The target is a DUF3243 domain-containing protein from Clostridia.

Target sequence: MPDQEKEWEQWKDSLSMVVSLGGKLGFEEKTMNNIAFRLGNWLAAHVDPMNREQRVIKELWDVAGEDERRVLAALITRMVSDGRRQEDMVH

Starting antibody Fv, numbered sequentially along each chain: VH: QITLKESGPTLVKPTQTLTLTCTFSGFSLDILFVLNSWIRQPPGKALEWLASIDGGDNKIYNPSLKSRLTVTKDTSKNQVVLTMTNMDPVDTATYYCARIIYLIIVYWGQGTLVTVSS VL: DIQMTQSPSSLSTSVGDRVTITCRASQDISTYLAWYQQKPGKAPKLLIYDADSLMSGVASRFSGSGSGTDFTFTISSLQPEDVATYFCQQDYDDPYTFGQGTKLEIK

Predicted complex (target, then binder):
């Protein structure tokens, strides 16, 4: 469905913007990584997945231990921090 | 430049419903995972978080007050609205809107004092 | 709810003195603690996040340390403009909770 693809892209764009805002506010990298992990926990507890991609991420998150969640959060952060997205939000 | 400004009544009678509006400037309310929040401070007491709402309309409430609180947003007006029912003199406080980025409270409004008395 | 216990409740000292304020959490909150400065009639200002990380634009005389349940906020050399109330806040779990504050004055 076009709506599900659009919502996944909006989800990634929102997360990319949050990462950019954290960087502009001067948050240290260790803090941003730690917060990404905590944001993942918050989302898993309070937000229903809106598409298949988010559902897969949530299901992985739910079975993961803390170290695995930190790795997953770091991977997602890198995914949305791709140069393509960062160029759209910077400059 | 990001600014937050609270508006609403400064005097409310017991049992009435309080409605407060936070108007944001220089920032979009459409960003998922950025929590637009209400926090209050009774005179001489600690701050108390009340409620938050993000760009996707995800809401969380302080459990001790959840039955009395509603938080909503109007993206076209760039506003977040708090409604608190059944006000009591103990609810007298300065009410702040605030913005949470990366789960950290980064931006605060100036606050508005709401007095609840007969 | 996670209770934040802050001490002392007030402190009066001299310009140039070292100031130490402590905050204790009722459970392990890792490093998920922030310190705020609040001057009379003003909104709080975030000084320190993640227990020990200084916000951009905040003077280097401010610092924080700790993890788990015990946290410390320090002003290395008190300046006249530092007169304010300081408080901690945990962002480990909702409801997010705050210390009662420490009122700092100059003799």
């Amino acid at each position: 469905m076009p709506d599900q693809e659009k919502e996944w892209e909006q989800w990634k764009d929102s997360l990319s913007m949050v990462v950019s805002l954290g960087g502009k506010l001067g948050f240290e990298e260790k803090t941003m990584n730690n917060i990404a992990f905590r944001l993942g926990n918050w989302l898993a507890a309070h937000v229903d997945p809106m598409n298949r991609e988010q559902r897969v991420i949530k299901e992985l998150w739910d079975v993961a231990g803390e170290d695995e969640r930190r790795v997953l959060a770091a991977l997602i952060t890198r995914m949305v921090s791709d140069g393509r997205r960062q160029e759209d939000m910077v400059h | 430049q990001i600014t937050l400004k609270e508006s609403g009544p400064t005097l409310v009678k017991p049992t009435q419903t309080l409605t407060l509006t936070c108007t944001f400037s220089g920032f979009s309310l459409d960003i998922l995972f950025v929590l637009n929040s209400w926090i209050r401070q009774p005179p001489g007491k600690a701050l108390e978080w009340l409620a938050s709402i993000d760009g996707g309309d995800n809401k969380i409430y302080n459990p001790s007050l959840k039955s009395r609180l509603t938080v909503t947003k109007d993206t076209s007006k760039n506003q977040v609205v708090l409604t608190m029912t059944n006000m009591d003199p103990v609810d007298t406080a300065t009410y702040y809107c605030a913005r949470i980025i990366y789960l950290i409270i980064v931006y605060w409004g100036q606050g508005t004092l709401v007095t609840v008395s007969s | 709810d996670i209770q934040m216990t802050q001490s002392p409740s007030s402190l009066s000292t001299s310009v140039g003195d070292r100031v130490t304020i402590t905050c204790r959490a009722s459970q392990d909150i890792s490093t998920y603690l922030a310190w705020y400065q609040q001057k009379p009639g003003k909104a709080p200002k975030l000084l320190i996040y993640d227990a020990d990380s200084l916000m951009s634009g905040v003077a280097s005389r401010f610092s924080g340390s700790g993890s788990g349940t015990d946290f410390t906020f320090t002003i290395s050399s008190l300046q006249p403009e530092d007169v304010a109330t300081y408080f901690c806040q945990q962002d480990y779990d909702d409801p997010y909770t705050f210390g009662q504050g420490t009122k700092l004055e100059i003799k």

All structures and outcomes here are computed predictions, untested by experiment.

Step 1 makes heavy-chain N58S and Y102H and light-chain D91N. In the starting design, our reference, N58 touches target V47, Y102 nestles among target V18, V19, G22, F27, M32 and I35, and D91 forms a salt bridge with target R38. The combination is predicted to be harmful and is dropped. No reliable binding geometry emerges, so lost hydrophobic packing and lost charge pairing are only candidate explanations.

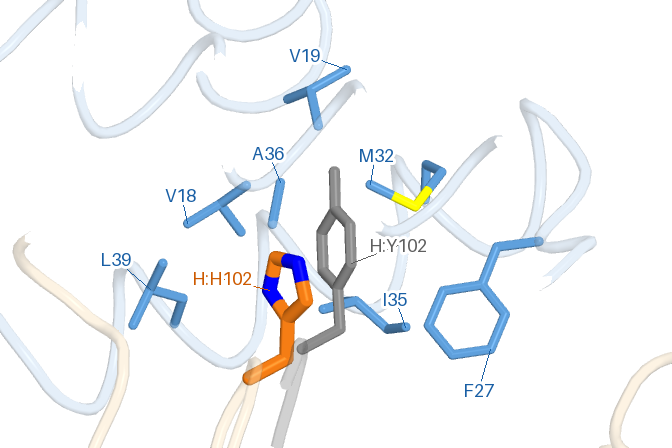
Heavy-chain Y102H, old side chain gray and new orange, with target residues including V18, F27 and I35 in blue. Only one of the repeated predictions is pictured each time, with dashes for its possible hydrogen bonds; the text goes by what most predictions agree on, which may be fewer bonds.

Step 2 tries heavy-chain I31Y, where isoleucine rests against target M17. The edit is predicted to be harmless but no gain, so the reference stays. Tyrosine keeps M17 and adds target S14, perhaps offset by contacts lost elsewhere with target V47 and L25.

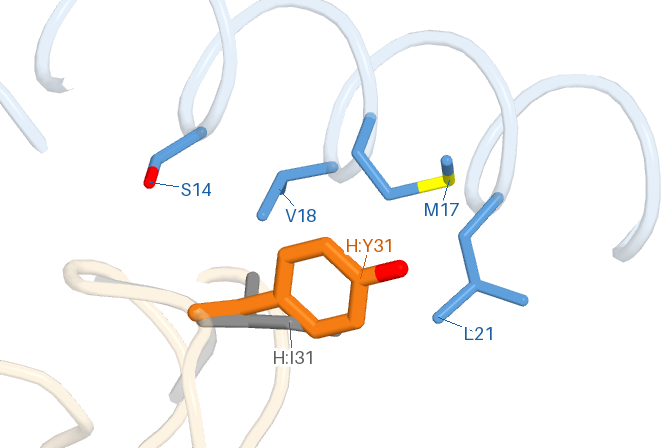
Heavy-chain I31Y beside target S14, M17, V18 and L21.

Step 3 combines heavy-chain L32E with light-chain D52T and Y96W. L32 lies against target W11 and S14, D52 makes no lasting contact, and Y96 grazes target W42. By the score the variant is about level with the reference, and it is not kept. E32 only brushes the target and neither light-chain position engages it, which suggests that the leucine's packing is dispensable.

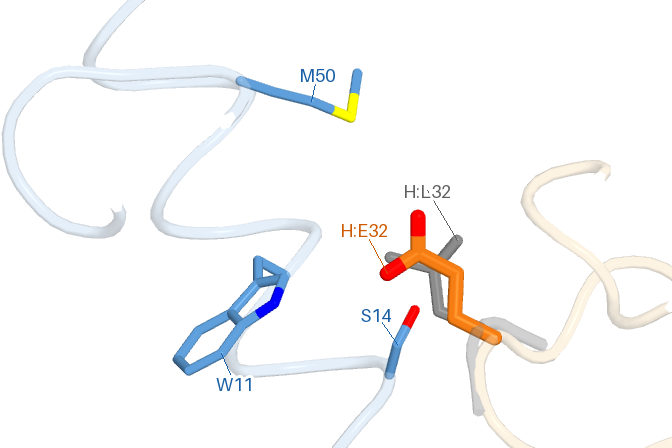
Heavy-chain L32E near target W11, S14 and M50.

Step 4 replaces that same leucine, beside target W11 and S14, through heavy-chain L32R alone. The result is a better predicted binder and becomes the reference. Arginine forms a salt bridge with target E7 and hydrogen bonds to target S14 and the backbone of Q10. Its length and positive charge probably suit this polar stretch of helix, where glutamate could not pair with E7.

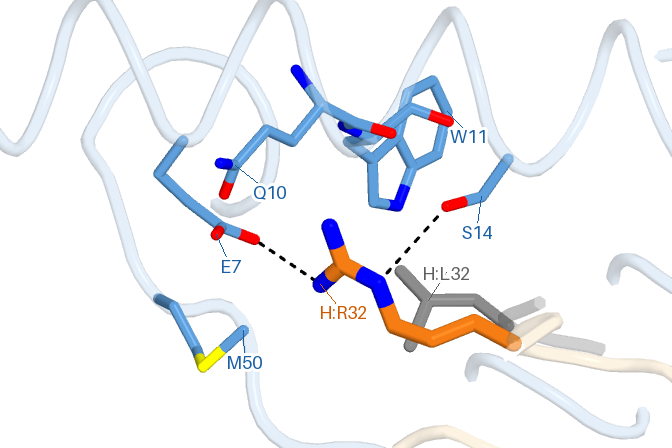
Heavy-chain L32R with target E7, Q10, W11, S14 and M50.

Step 5 introduces heavy-chain N36F at a position with no steady hold on the target. It is computed to be unfavorable and is discarded. Phenylalanine finds no target partner either, but contacts shift elsewhere: heavy-chain L103 loses target L39, and heavy-chain I104 loses target F27. The bulky ring may disturb the packing that supports the binding loops.

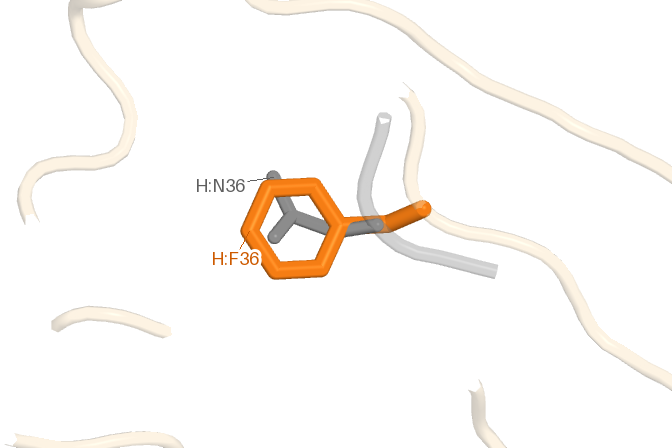
Heavy-chain N36F, with no target residue close enough to draw.

Step 6 makes heavy-chain I101S in CDR-H3, where isoleucine leans on target L21 and L25. This edit is expected to hurt, and the reference stands. Serine holds neither leucine, and neighboring heavy-chain Y102 loses target V19. A small polar side chain is probably a poor match for this greasy surface.

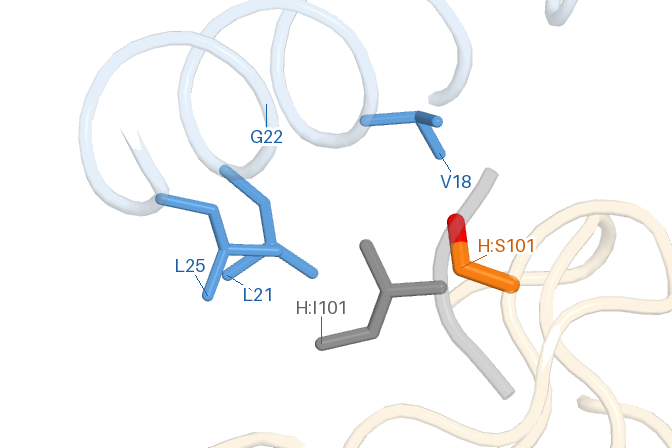
Heavy-chain I101S beside target V18, L21, G22 and L25.

Step 7 tests light-chain D93G, removing an aspartate that has no regular target partner. The edit is computed to be neutral and is not carried forward. Glycine also stays out of the interface, so this side chain appears to matter little.

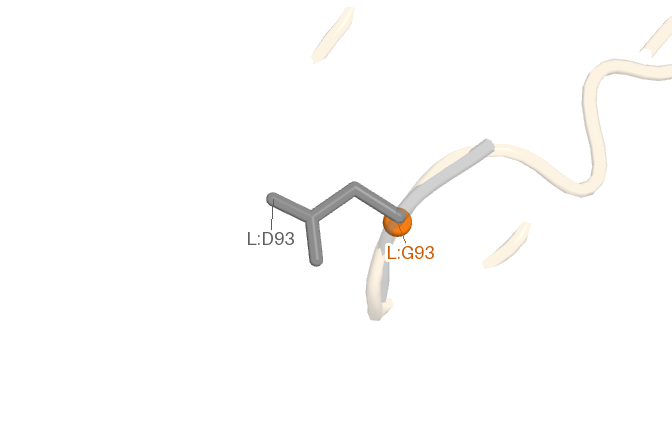
Light-chain D93G, with no target residue near enough to show.

Step 8 joins heavy-chain L35N and N58D with light-chain Y92A. L35 presses on target W42, N58 meets target V47, and Y92 skims target R38. The variant is inferior by the score and is set aside. Both heavy-chain positions disengage, A92 still skims R38, and heavy-chain R32 loses its salt bridge. New light-chain hydrogen bonds to target T31 and N34 apparently cannot compensate, though no single edit can be blamed.

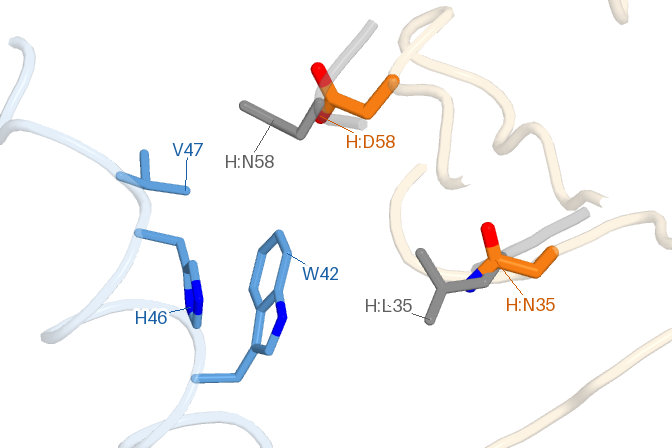
Heavy-chain N58D and L35N with target W42, H46 and V47.

Step 9 makes heavy-chain V34L, I60L and I104V. V34 brushes target V18 and L21, I60 sits against target W42 and H46, and I104 covers target F27 and I35. This gives a poorer predicted binder, which is dropped. L34 settles onto V18, but L60 retains only glancing contact and V104 lets go. Side-chain shape seems to matter even when hydrophobic character is preserved.

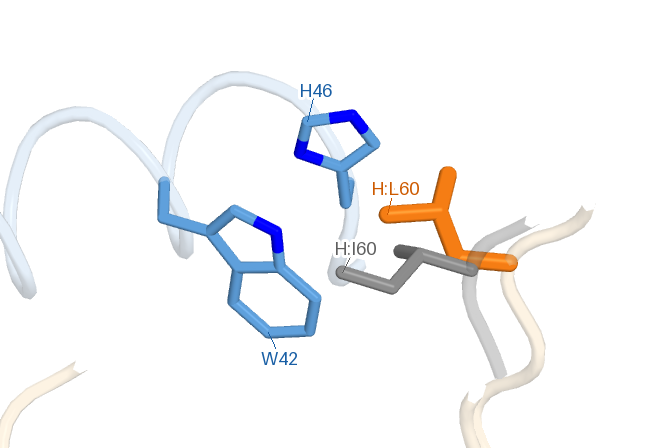
Heavy-chain I60L next to target W42 and H46.

Step 10 brings heavy-chain L29I and I101V together with light-chain D94E. L29 has no stable target contact, I101 touches target L21 and L25, and D94 just reaches target W42 and H46. The set is predicted to be helpful, and all three edits join R32 in the new reference. I29 remains off the interface, while V101 keeps L25, as serine did not. E94 hydrogen-bonds to W42 and H46, plausibly because glutamate reaches one carbon farther, but the gain belongs to the group.

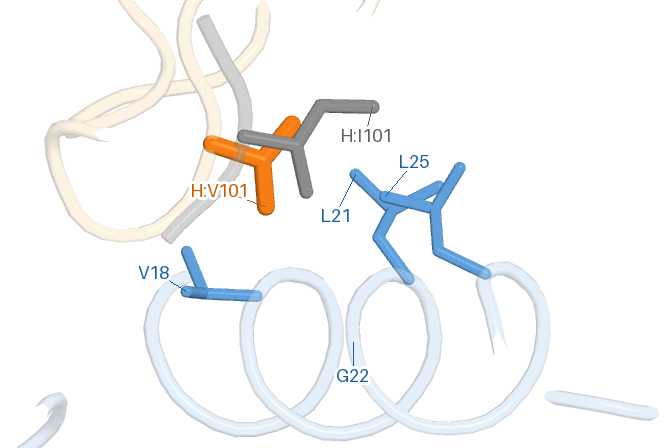
Heavy-chain I101V beside target V18, L21, G22 and L25.

Step 11 tries heavy-chain I60Y and Y102W with light-chain Y49I. I60 contacts target W42 and H46, Y102 fills the hydrophobic pocket around target V18 and I35, and Y49 touches target F27 while bonding to the backbone of target E28. The combination is computed to be strongly unfavorable and is rejected. W102 retains most of the pocket, but Y60 loses H46, I49 loses the backbone bond, and heavy-chain R32 loses its bonds to target Q10 and S14. The larger rings may shift how the antibody sits.

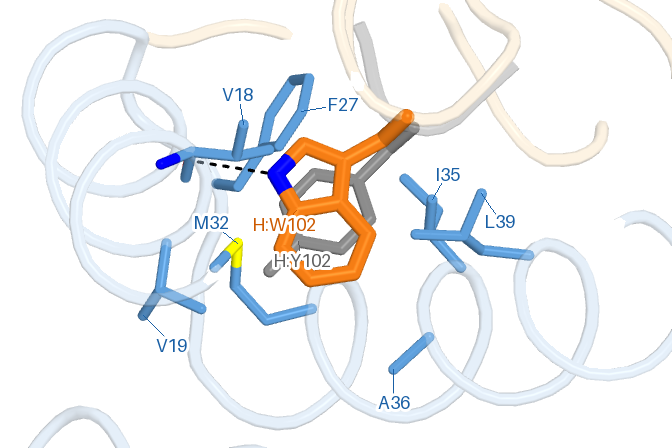
Heavy-chain Y102W among target residues including V18, F27, M32 and L39.

Step 12 installs tyrosines through heavy-chain L35Y and L103Y and light-chain D91Y. Both leucines touch target W42, and L103 also lies along target R38, the salt-bridge partner of D91. These edits are expected to hurt badly, and none is kept. Y35 scarcely reaches W42, Y103 contacts target I35, R38 and L39, and Y91 has a backbone hydrogen bond in place of the salt bridge. Lost charge pairing and poorer coverage of W42 are plausible causes.

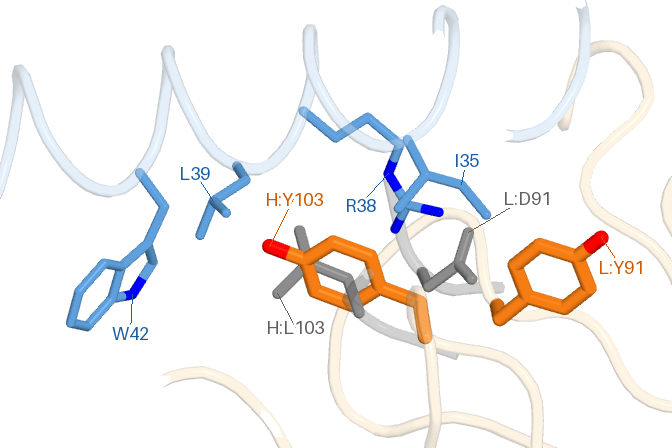
Heavy-chain L103Y and light-chain D91Y with target I35, R38, L39 and W42.

Step 13 applies heavy-chain N36F to the current reference, where the asparagine still has no steady target partner. The variant is far inferior by the score and is discarded. F36 stays off the target, while heavy-chain R32 loses its bonds to target Q10 and S14 and heavy-chain F33 loses target V47. The damage again looks indirect.

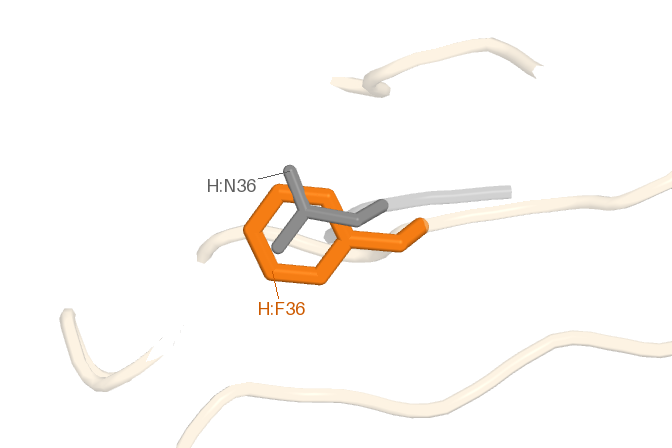
Heavy-chain N36F, with no target residue within drawing distance.

Step 14 combines heavy-chain I104D and V106L with light-chain D91Y. I104 rests on target F27 and I35, V106 touches target L25 and F27, and D91 pairs with target R38. The result is a much poorer predicted binder, leaving the reference unchanged. Its placement is too uncertain to read contacts from, though putting a charge against hydrophobic residues and removing a salt bridge could both be costly.

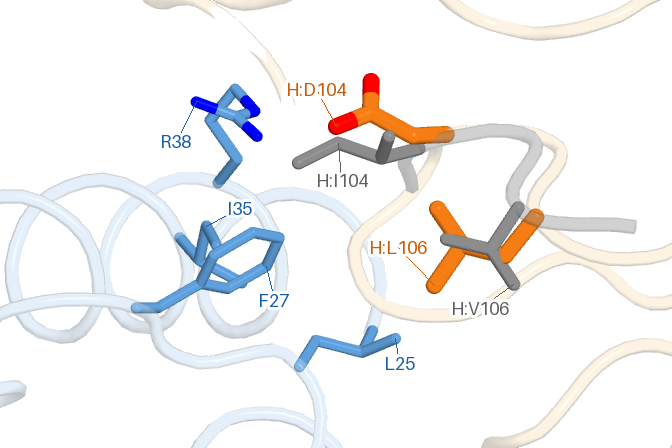
Heavy-chain I104D and V106L with target L25, F27, I35 and R38.

Step 15 makes light-chain T31H, where threonine hydrogen-bonds to target N34. The edit is predicted to be harmful and is not adopted. Histidine makes no lasting contact, and heavy-chain R32 loses its bond to target Q10. The ring probably cannot reproduce the geometry of the small hydroxyl.

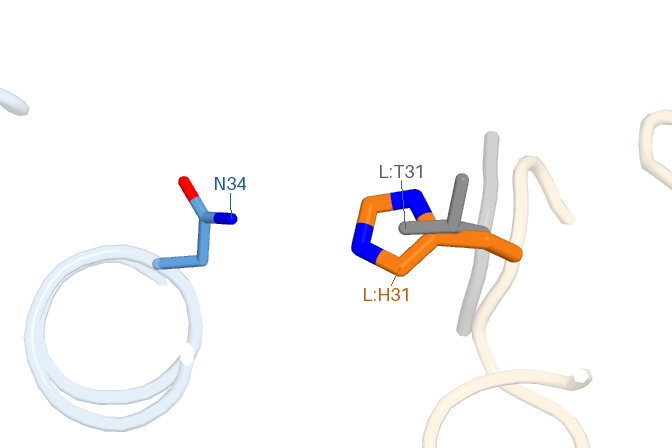
Light-chain T31H near target N34.

The best design is the reference from step 10, carrying heavy-chain L29I, L32R and I101V and light-chain D94E. It is a far better predicted binder than the start, with moderate confidence in its modelled interface.

Final sequence: VH: QITLKESGPTLVKPTQTLTLTCTFSGFSIDIRFVLNSWIRQPPGKALEWLASIDGGDNKIYNPSLKSRLTVTKDTSKNQVVLTMTNMDPVDTATYYCARIVYLIIVYWGQGTLVTVSS VL: DIQMTQSPSSLSTSVGDRVTITCRASQDISTYLAWYQQKPGKAPKLLIYDADSLMSGVASRFSGSGSGTDFTFTISSLQPEDVATYFCQQDYDEPYTFGQGTKLEIK

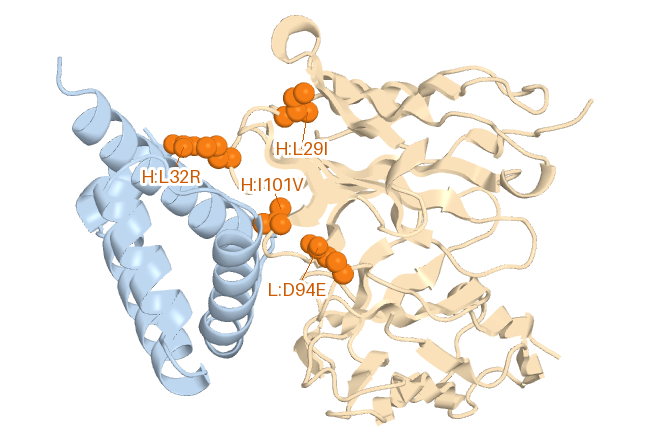
The final complex, target pale blue and binder pale orange, with side chains that differ from the start as orange spheres.

The predictions favor a hydrophobic center: heavy-chain Y102 in the pocket around target V18, F27 and I35, flanked by aliphatic heavy-chain residues at 101, 103, 104 and 106. Heavy-chain F33 covers target W11, L15 and L43, while heavy-chain L35 and I60 hold target W42.

Around that center they favor matched polar partners. Heavy-chain R32, reaching target E7, is the only improvement isolated by a single edit. On the light chain, the favored design has D91 for target R38, E94 for target W42 and H46, and T31 for target N34.

They disfavor serine at heavy-chain 101, phenylalanine at heavy-chain 36 and histidine at light-chain 31. Larger rings or polar substitutions in the hydrophobic center, and loss of the charge at light-chain 91, also look worth avoiding, although that evidence comes mostly from combined edits.